Q: How does a nanobody grip a greasy patch bordered by charges? On this STAS domain-containing protein from Pseudonocardia, a strand and a helix present aromatic and aliphatic side chains beside acids and an arginine, which are costly to bury without partners.

The target is: MIETSSSAYLASDPGMLPSWWRMVDRRDGVHLLVGGELDMSSADLLDEALRLLEIFPLTSHVDLSAVTYADSDGMEPLAASARRRARNELPPLHLAGASRPVKRLFDVLSGAEPRESATAG

The starting nanobody is: QVQLQESGGGLVQAGGSLRLSCAASGSTSGITVMGWYRQAPGKQRELVAVILSRLTAYADSVKGRFTISRDNAKNTVYLQMDSLRPEDTAVYYCNAYDQEYLTEKYWGQGTQVTVSS

Predicted structure:
């Protein structure tokens, strides 16, 4: 069962963990680090980062270890990237640091498993 | 905050060259990724080239013809466009990401490139 959070935190809320990404150049290529809460409010930002990552050669690494919350809307850009990579014969995404529920949600959204959901947090 | 100003656009014959510049000013110490996008009339904006540190990447449609480079001391990114074609006609936008703490995106106002046949 996929459950979406009933509300996104406001950026000015002191308890809110805003979403962010960073690209870093490492020995095995560019890595995309992602952190904070992945929900509807962060989806466009993440989609842009993933499209940028896709044009660097031999790059597929996404580090989710700093993600504190994820729902299906927030994870959809990752699933969409996986589908684009499959269509365009690019290296599949390599997700590091994802919790088991987050990894399973990704697999469901990308079509690798029967539909299922998880909430990280 | 960061301001981006593009320059170098204009009218050029097919087969010609242009060099675009994008100067970043303001609080620029956190800028990590800079790039060029373009938007032709009636089309969606598309990524053209991106630079991260010394790594560069390009859309397939411009590989071998366009070169992105960055002068870190000036916080300026360049797009050298060679072997221009009419289909390269578009407004070219510079963008930058400031990633010192969170991720903030900035856009320039664009510069027109028109390639006549």
């Amino acid at each position: 069962m996929i459950e979406t959070s009933s509300s996104a935190y406001l950026a000015s809320d002191p308890g809110m963990l805003p979403s962010w990404w960073r690209m870093v150049d490492r020995r095995d290529g560019v890595h995309l680090l992602v952190g904070g809460e992945l929900d509807m409010s962060s989806a466009d930002l993440l989609d842009e980062a993933l499209r940028l990552l896709e044009i660097f050669p031999l790059t597929s690494h996404v580090d989710l270890s700093a993600v504190t919350y994820a729902d299906s809307d927030g994870m959809e850009p990752l699933a969409a990237s996986a589908r684009r990579r499959a269509r365009n014969e690019l290296p599949p995404l390599h997700l590091a640091g994802a919790s088991r529920p987050v990894k399973r949600l990704f697999d469901v959204l990308s079509g690798a498993e029967p539909r299922e959901s998880a909430t990280a947090g | 905050q960061v301001q981006l100003q593009e320059s170098g656009g204009g009218l050029v014959q097919a087969g010609g060259s242009l060099r675009l510049s994008c100067a970043a000013s303001g609080s620029t110490s956190g800028i990590t990724v800079m790039g060029w996008y373009r938007q032709a009339p009636g089309k969606q904006r598309e990524l053209v080239a991106v630079i991260l540190s010394r790594l560069t990447a390009y859309a397939d449609s411009v590989k071998g013809r366009f070169t992105i480079s960055r002068d870190n001391a000036k916080n300026t990114v360049y797009l050298q466009m060679d072997s221009l074609r009419p289909e390269d006609t578009a407004v070219y936008y510079c963008n930058a990401y400031d990633q010192e703490y969170l991720t903030e995106k900035y856009w320039g106002q664009g510069t027109q490139v028109t390639v006549s046949s």

A: It needs both nonpolar packing and polar pairing. With each chain numbered sequentially rather than by an antibody scheme, the binder's CDR2 starts against target Met23, Ile55 and Phe56, while CDR3 runs along target Trp21 and Arg22 and reaches Glu48. All structures and binding effects discussed here are predicted, not measured.

Q: What happens with V33T in CDR1 and A57V in CDR2?

A: Predicted binding is greatly reduced. Binder Val33 only grazes target Trp21 and Met23, while binder Ala57 rests against target Ile55 and Phe56. The variant has no reliable pose. A branched valine may crowd position 57, but the mutations cannot be separated.

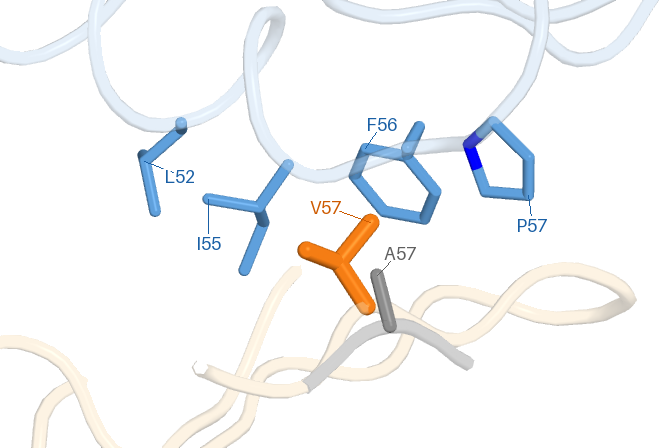
A57V is overlaid on the earlier pose near target Leu52, Ile55 and Phe56, with the old side chain gray, the new one orange and target residues blue. In every panel, a dashed line is a polar contact in that particular model; the text counts only contacts that most of the models share.

Q: And L52F with A57P, both in CDR2?

A: The modelled interaction gets stronger, making this the working design. Binder Phe52 keeps leucine's contacts with target Met23 and Val30 and adds Val24, Asp25 and Phe56. The proline, like alanine, meets target Ile55 and Phe56. Target Asp25 loses binder Leu55 but gains a hydrogen bond from Ser53 and a salt bridge from Arg54. The broad ring may cover the patch better while proline stiffens the backbone.

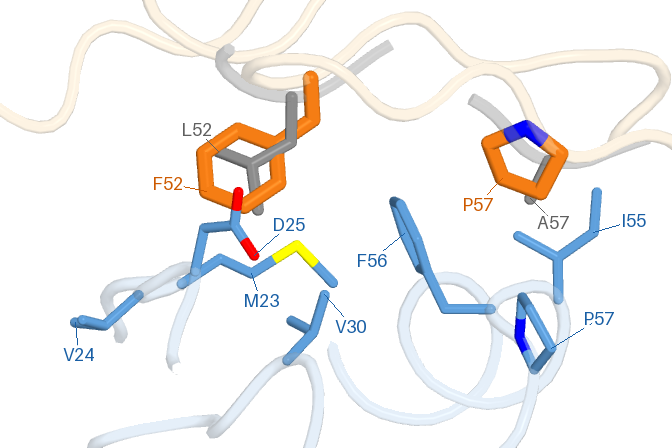
L52F and A57P are shown with target Met23, Val24, Asp25, Val30, Ile55 and Phe56.

Q: What about F52L with T103V and K105Q in CDR3?

A: The calculation strongly disfavors them. In a shifted pose, leucine loses target Val24, Asp25 and Val30. Valine lacks the hydroxyl of binder Thr103, and the hydrogen bond to the target Trp21 backbone disappears. Neutral glutamine gives up the lysine's salt bridge with target Glu48.

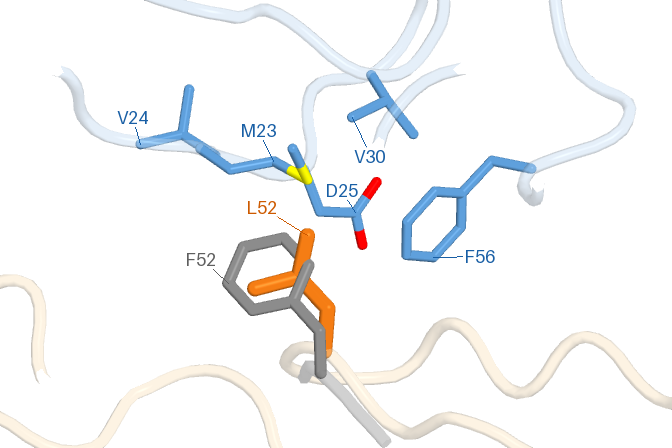
F52L is shown with target Met23, Val24, Asp25, Val30 and Phe56.

Q: How do Y97W, E100Y and Y101E fare in CDR3?

A: They are predicted to be very damaging. Binder Tyr97 lies against target Trp21 and Leu52 and hydrogen-bonds to Glu48. Target Arg22 bonds to the backbone of binder Glu100 and is brushed by Tyr101. No dependable complex emerges, so crowding by the larger tryptophan is only a possibility.

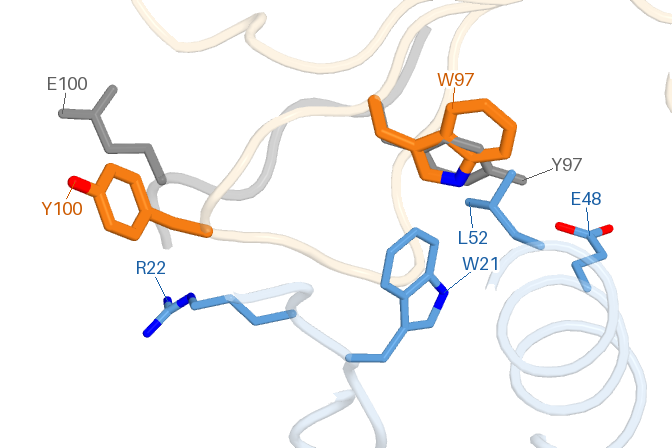
Y97W and E100Y are overlaid on the earlier pose beside target Trp21, Arg22, Glu48 and Leu52.

Q: What of V33H, P57L and Y101R?

A: This variant underperforms badly in silico. Binder Val33 and Tyr101 make only glancing contacts beforehand, whereas binder Pro57 sits against target Ile55 and Phe56. Leucine adds bulk and frees the backbone, but with the new placement uncertain, the cause stays open.

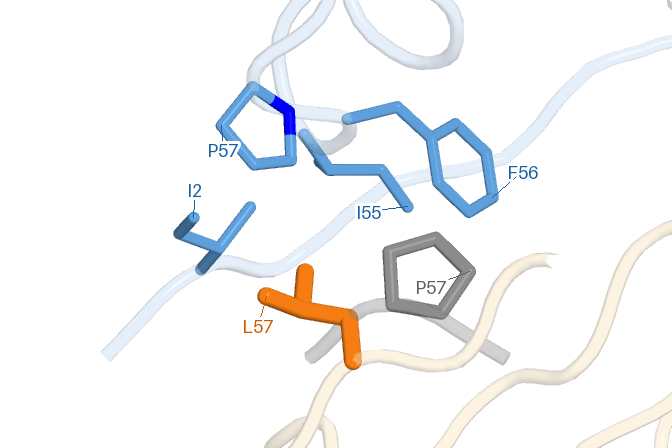
P57L is shown near target Ile2, Ile55 and Phe56.

Q: And F52L with L102V in CDR3?

A: The modelled interaction gets weaker. Binder Leu52 keeps target Met23, Val30 and Phe56 but loses Val24 and Asp25, and binder position 102 trades target Trp20 for Pro18. Reduced coverage of the strand plausibly contributes, though neither mutation is isolated.

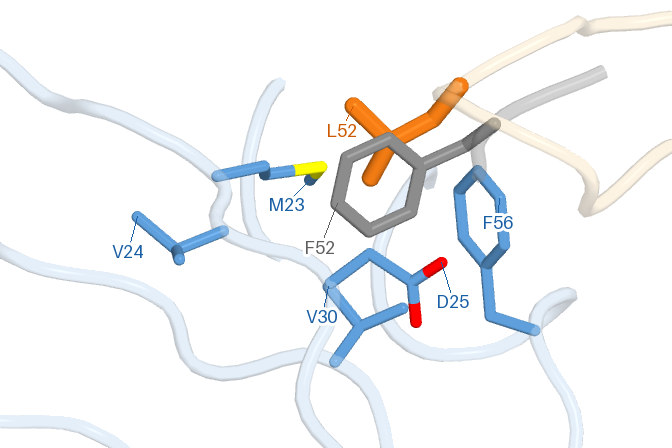
F52L appears among target Met23, Val24, Asp25, Val30 and Phe56.

Q: What if F52L comes with its neighbor S53P?

A: Predicted binding falls sharply, and no convincing pose remains. Besides losing the phenyl ring, the binder loses Ser53, which hydrogen-bonds to target Asp25. Proline cannot donate that bond and may also distort the loop.

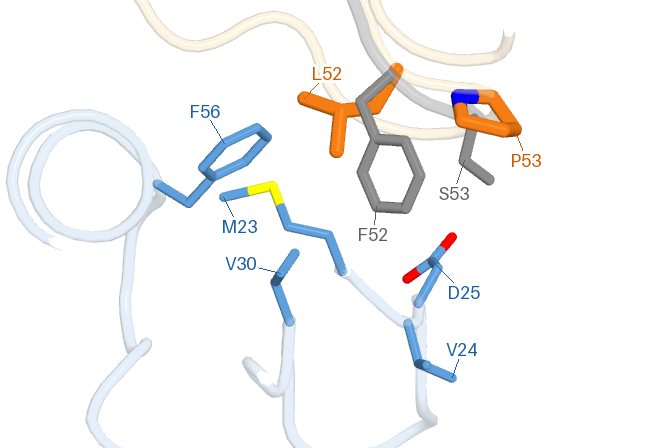
F52L and S53P are overlaid on the earlier pose near target Met23, Asp25 and Phe56.

Q: How about P57I with Y97F?

A: The pair is heavily disfavored by the calculation, which cannot place the binder reliably. Phenylalanine lacks the hydroxyl that binder Tyr97 offers target Glu48, and isoleucine may be too bulky where proline meets target Ile55 and Phe56. Either could be responsible.

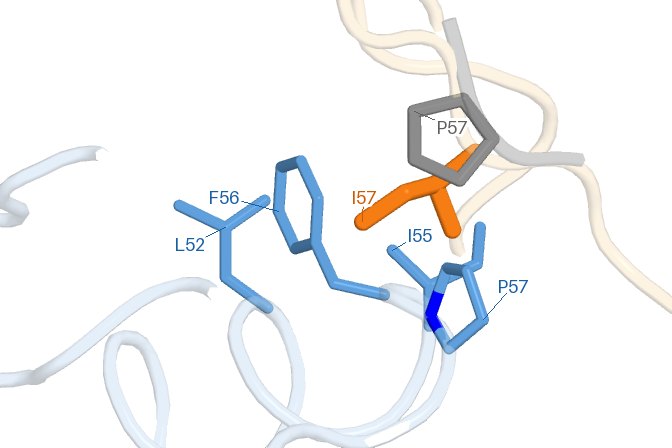
P57I is overlaid on the earlier pose beside target Leu52, Ile55 and Phe56.

Q: What do S53A, Y97P and K105I do?

A: They are predicted to be severely damaging. They remove the groups that hydrogen-bond to target Asp25 and Glu48, along with the charge paired with Glu48. Proline might also disturb the base of CDR3, but there is no trustworthy pose to inspect.

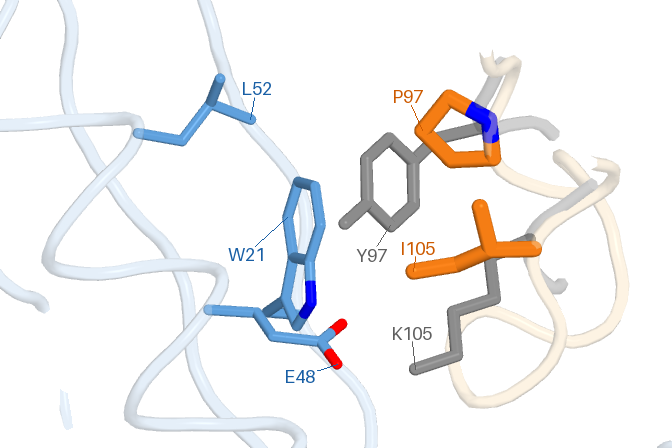
Y97P and K105I are overlaid on the earlier pose with target Trp21, Glu48 and Leu52.

Q: And F52W with Y97I?

A: The modelled interaction gets much weaker, with no settled arrangement. Tryptophan may overfill the space binder Phe52 occupies by target Met23 and Phe56. Isoleucine offers neither a ring for target Trp21 nor a hydroxyl for Glu48.

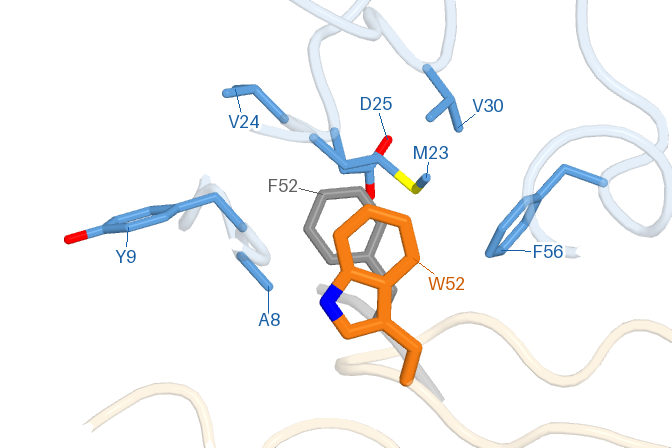
F52W is shown with target Tyr9, Met23, Asp25, Val30 and Phe56.

Q: What comes of Q99T and L102G in CDR3?

A: Predicted binding is much reduced. Binder Gln99 touches target Trp21 and hydrogen-bonds with Arg22 and the Met23 backbone; in the shifted pose, the shorter threonine keeps only Trp21. Glycine gives up the leucine's packing against target Trp20 and probably loosens the loop.

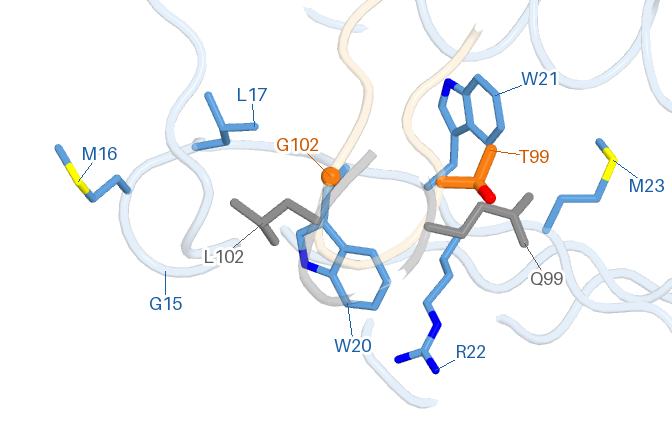
Q99T and L102G are shown along target Trp20, Trp21, Arg22 and Met23.

Q: What about V33I with E104K in CDR3?

A: The calculation favors this variant, and it becomes the working design. The longer isoleucine rests on target Met23, which valine only grazes. Binder Lys104 brushes target Ser7 and Ala8, where glutamate has no steady partner. As the pose adjusts, binder Gln99 shifts its packing from target Trp21 to Met23, and binder Phe52 leaves target Val30. Better coverage of the methionine may help, but the charge reversal could also matter.

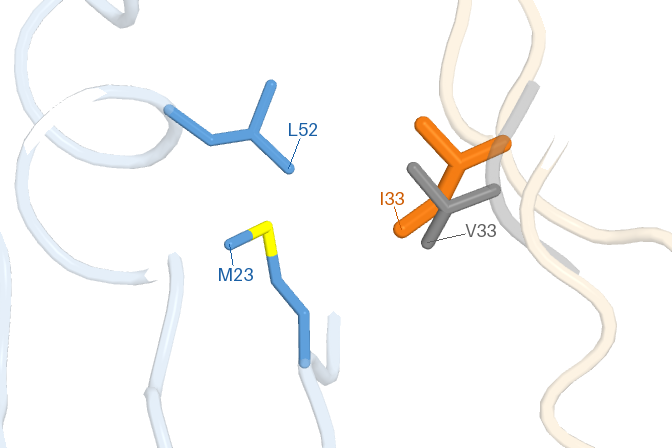
V33I is shown beside target Met23 and Leu52.

Q: How do Y97H and L102N compare with that?

A: They underperform in silico. The pose moves, and the smaller, more polar histidine keeps target Trp21 but loses Leu52. Binder Asn102 keeps target Trp20, exchanges Tyr9 for Leu17 and hydrogen-bonds to the Ser19 backbone. That bond apparently does not repay the lost nonpolar packing.

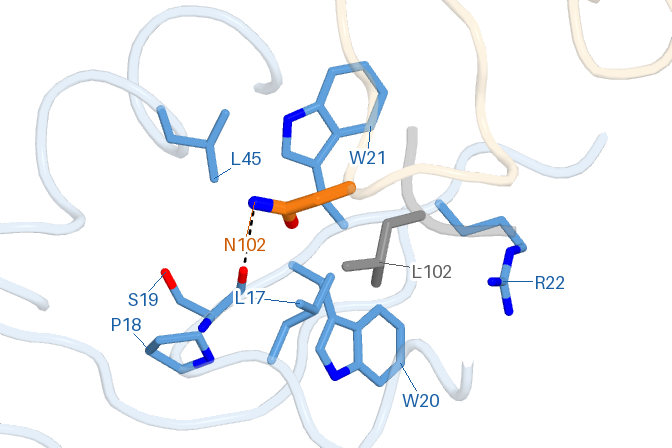
L102N is shown with target Leu17, Ser19, Trp20 and Trp21.

Q: And L55V in CDR2, with T103I and K105R?

A: Predicted binding drops steeply. Binder Leu55 reaches target Asp25, Phe56 and Leu58, while the shorter valine reaches only Phe56. Binder Ile103 gains target Leu45 but forfeits the hydrogen bond to the Trp21 backbone. Arginine preserves the salt bridge to target Glu48, yet the shifted pose loses the one between binder Arg54 and target Asp25.

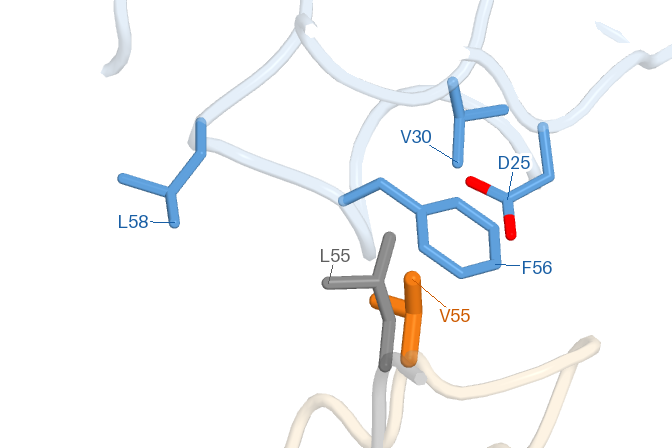
L55V is shown with target Asp25, Val30, Phe56 and Leu58.

Q: What happens with P57N and Q99E?

A: The calculation strongly disfavors them. Binder Asn57 hydrogen-bonds to the target Ile55 backbone but loses Phe56. Binder Glu99 forms a salt bridge with target Arg22 but loses Met23. The pose moves, and binder Thr103 loses its bond to target Trp21. The new polar pairs seem a poor exchange.

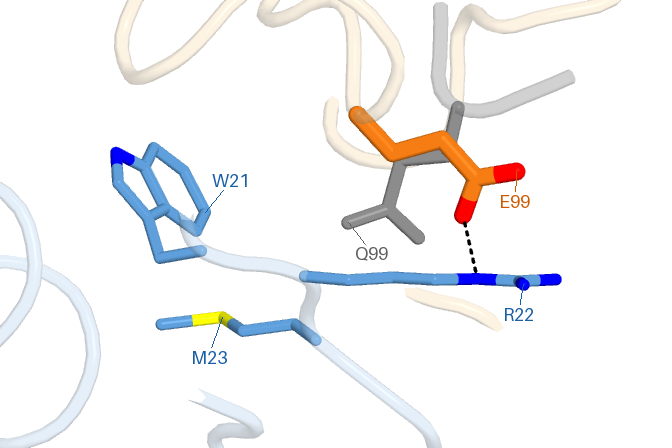
Q99E is shown beside target Trp21, Arg22 and Met23.

Q: What about S53Y, L102V and K105S?

A: Together they are predicted to be advantageous, and all enter the working design. In a shifted pose, binder position 102 leaves target Tyr9 and Trp20 for Trp21 and Leu45, pairing backbone to backbone with Trp21. Binder Ser105 replaces the salt bridge to target Glu48 with a hydrogen bond, binder Tyr97 bonds to that acid too, and binder Glu100 gains a salt bridge with target Arg22. Binder Tyr53 loses serine's bond to target Asp25 and finds no steady partner. The reseated CDR3 may explain the gain, though L102V also appears in a disfavored variant, so context probably matters.

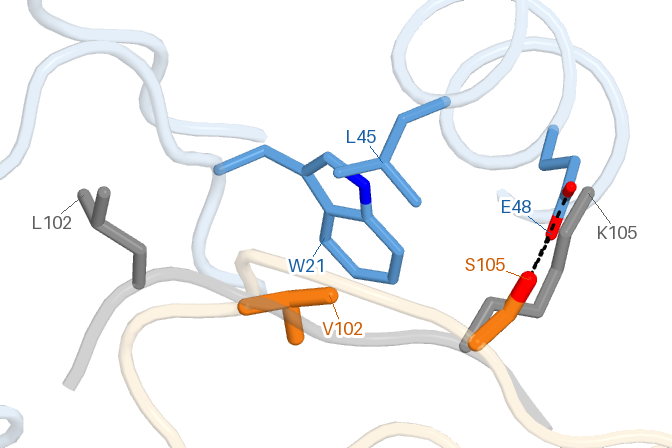
L102V and K105S are shown with target Trp21, Leu45 and Glu48, with the old binder overlaid on the new pose.

Q: And E100L with S105T?

A: The modelled interaction becomes far weaker. Leucine cannot keep glutamate's salt bridge with target Arg22, and threonine, despite its hydroxyl, loses serine's bond to target Glu48. The pose shifts, and binder Tyr101 loses its contacts with target Pro14, Trp20 and Arg22. Added packing from CDR1 and CDR2 apparently cannot compensate.

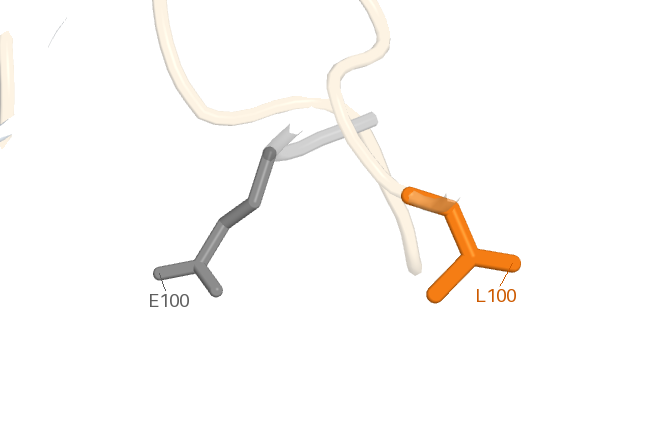
E100L is shown with the old binder overlaid on the new pose and no target residue near enough to draw.

Q: Which design comes out best overall?

A: The one carrying V33I, L52F, S53Y, A57P, L102V, E104K and K105S. Its predicted binding is much improved over the start, and its interface is modelled with confidence.

Its sequence is: QVQLQESGGGLVQAGGSLRLSCAASGSTSGITIMGWYRQAPGKQRELVAVIFYRLTPYADSVKGRFTISRDNAKNTVYLQMDSLRPEDTAVYYCNAYDQEYVTKSYWGQGTQVTVSS

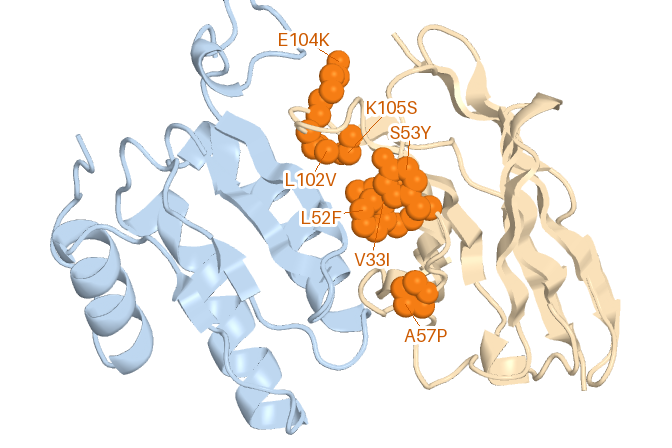
The whole final complex is shown with the target pale blue, the binder pale orange and side chains that differ from the start as orange spheres.

Q: So what does this target want from a binder?

A: The predictions favor fitted nonpolar packing in the middle: binder Ile33 on target Trp21 and Met23, a phenyl ring at binder 52 on target Met23, Val24 and Phe56, and a compact proline at binder 57 on target Ile55 and Phe56. Binder Leu47, Val50 and Leu55 complete that cover.

In CDR3, they favor polar partners for the target's charges: binder Tyr97 and Ser105 donating hydrogen bonds to target Glu48, and acidic Glu100 with Tyr101 engaging target Arg22. Binder Val102 adds packing and a backbone bond at target Trp21.

They disfavor variants that replace binder Tyr97, swap Phe52 for leucine or tryptophan, put bulkier side chains at 57, or strip the charge from 100. Because every variant combines mutations, these preferences for single positions remain inferences.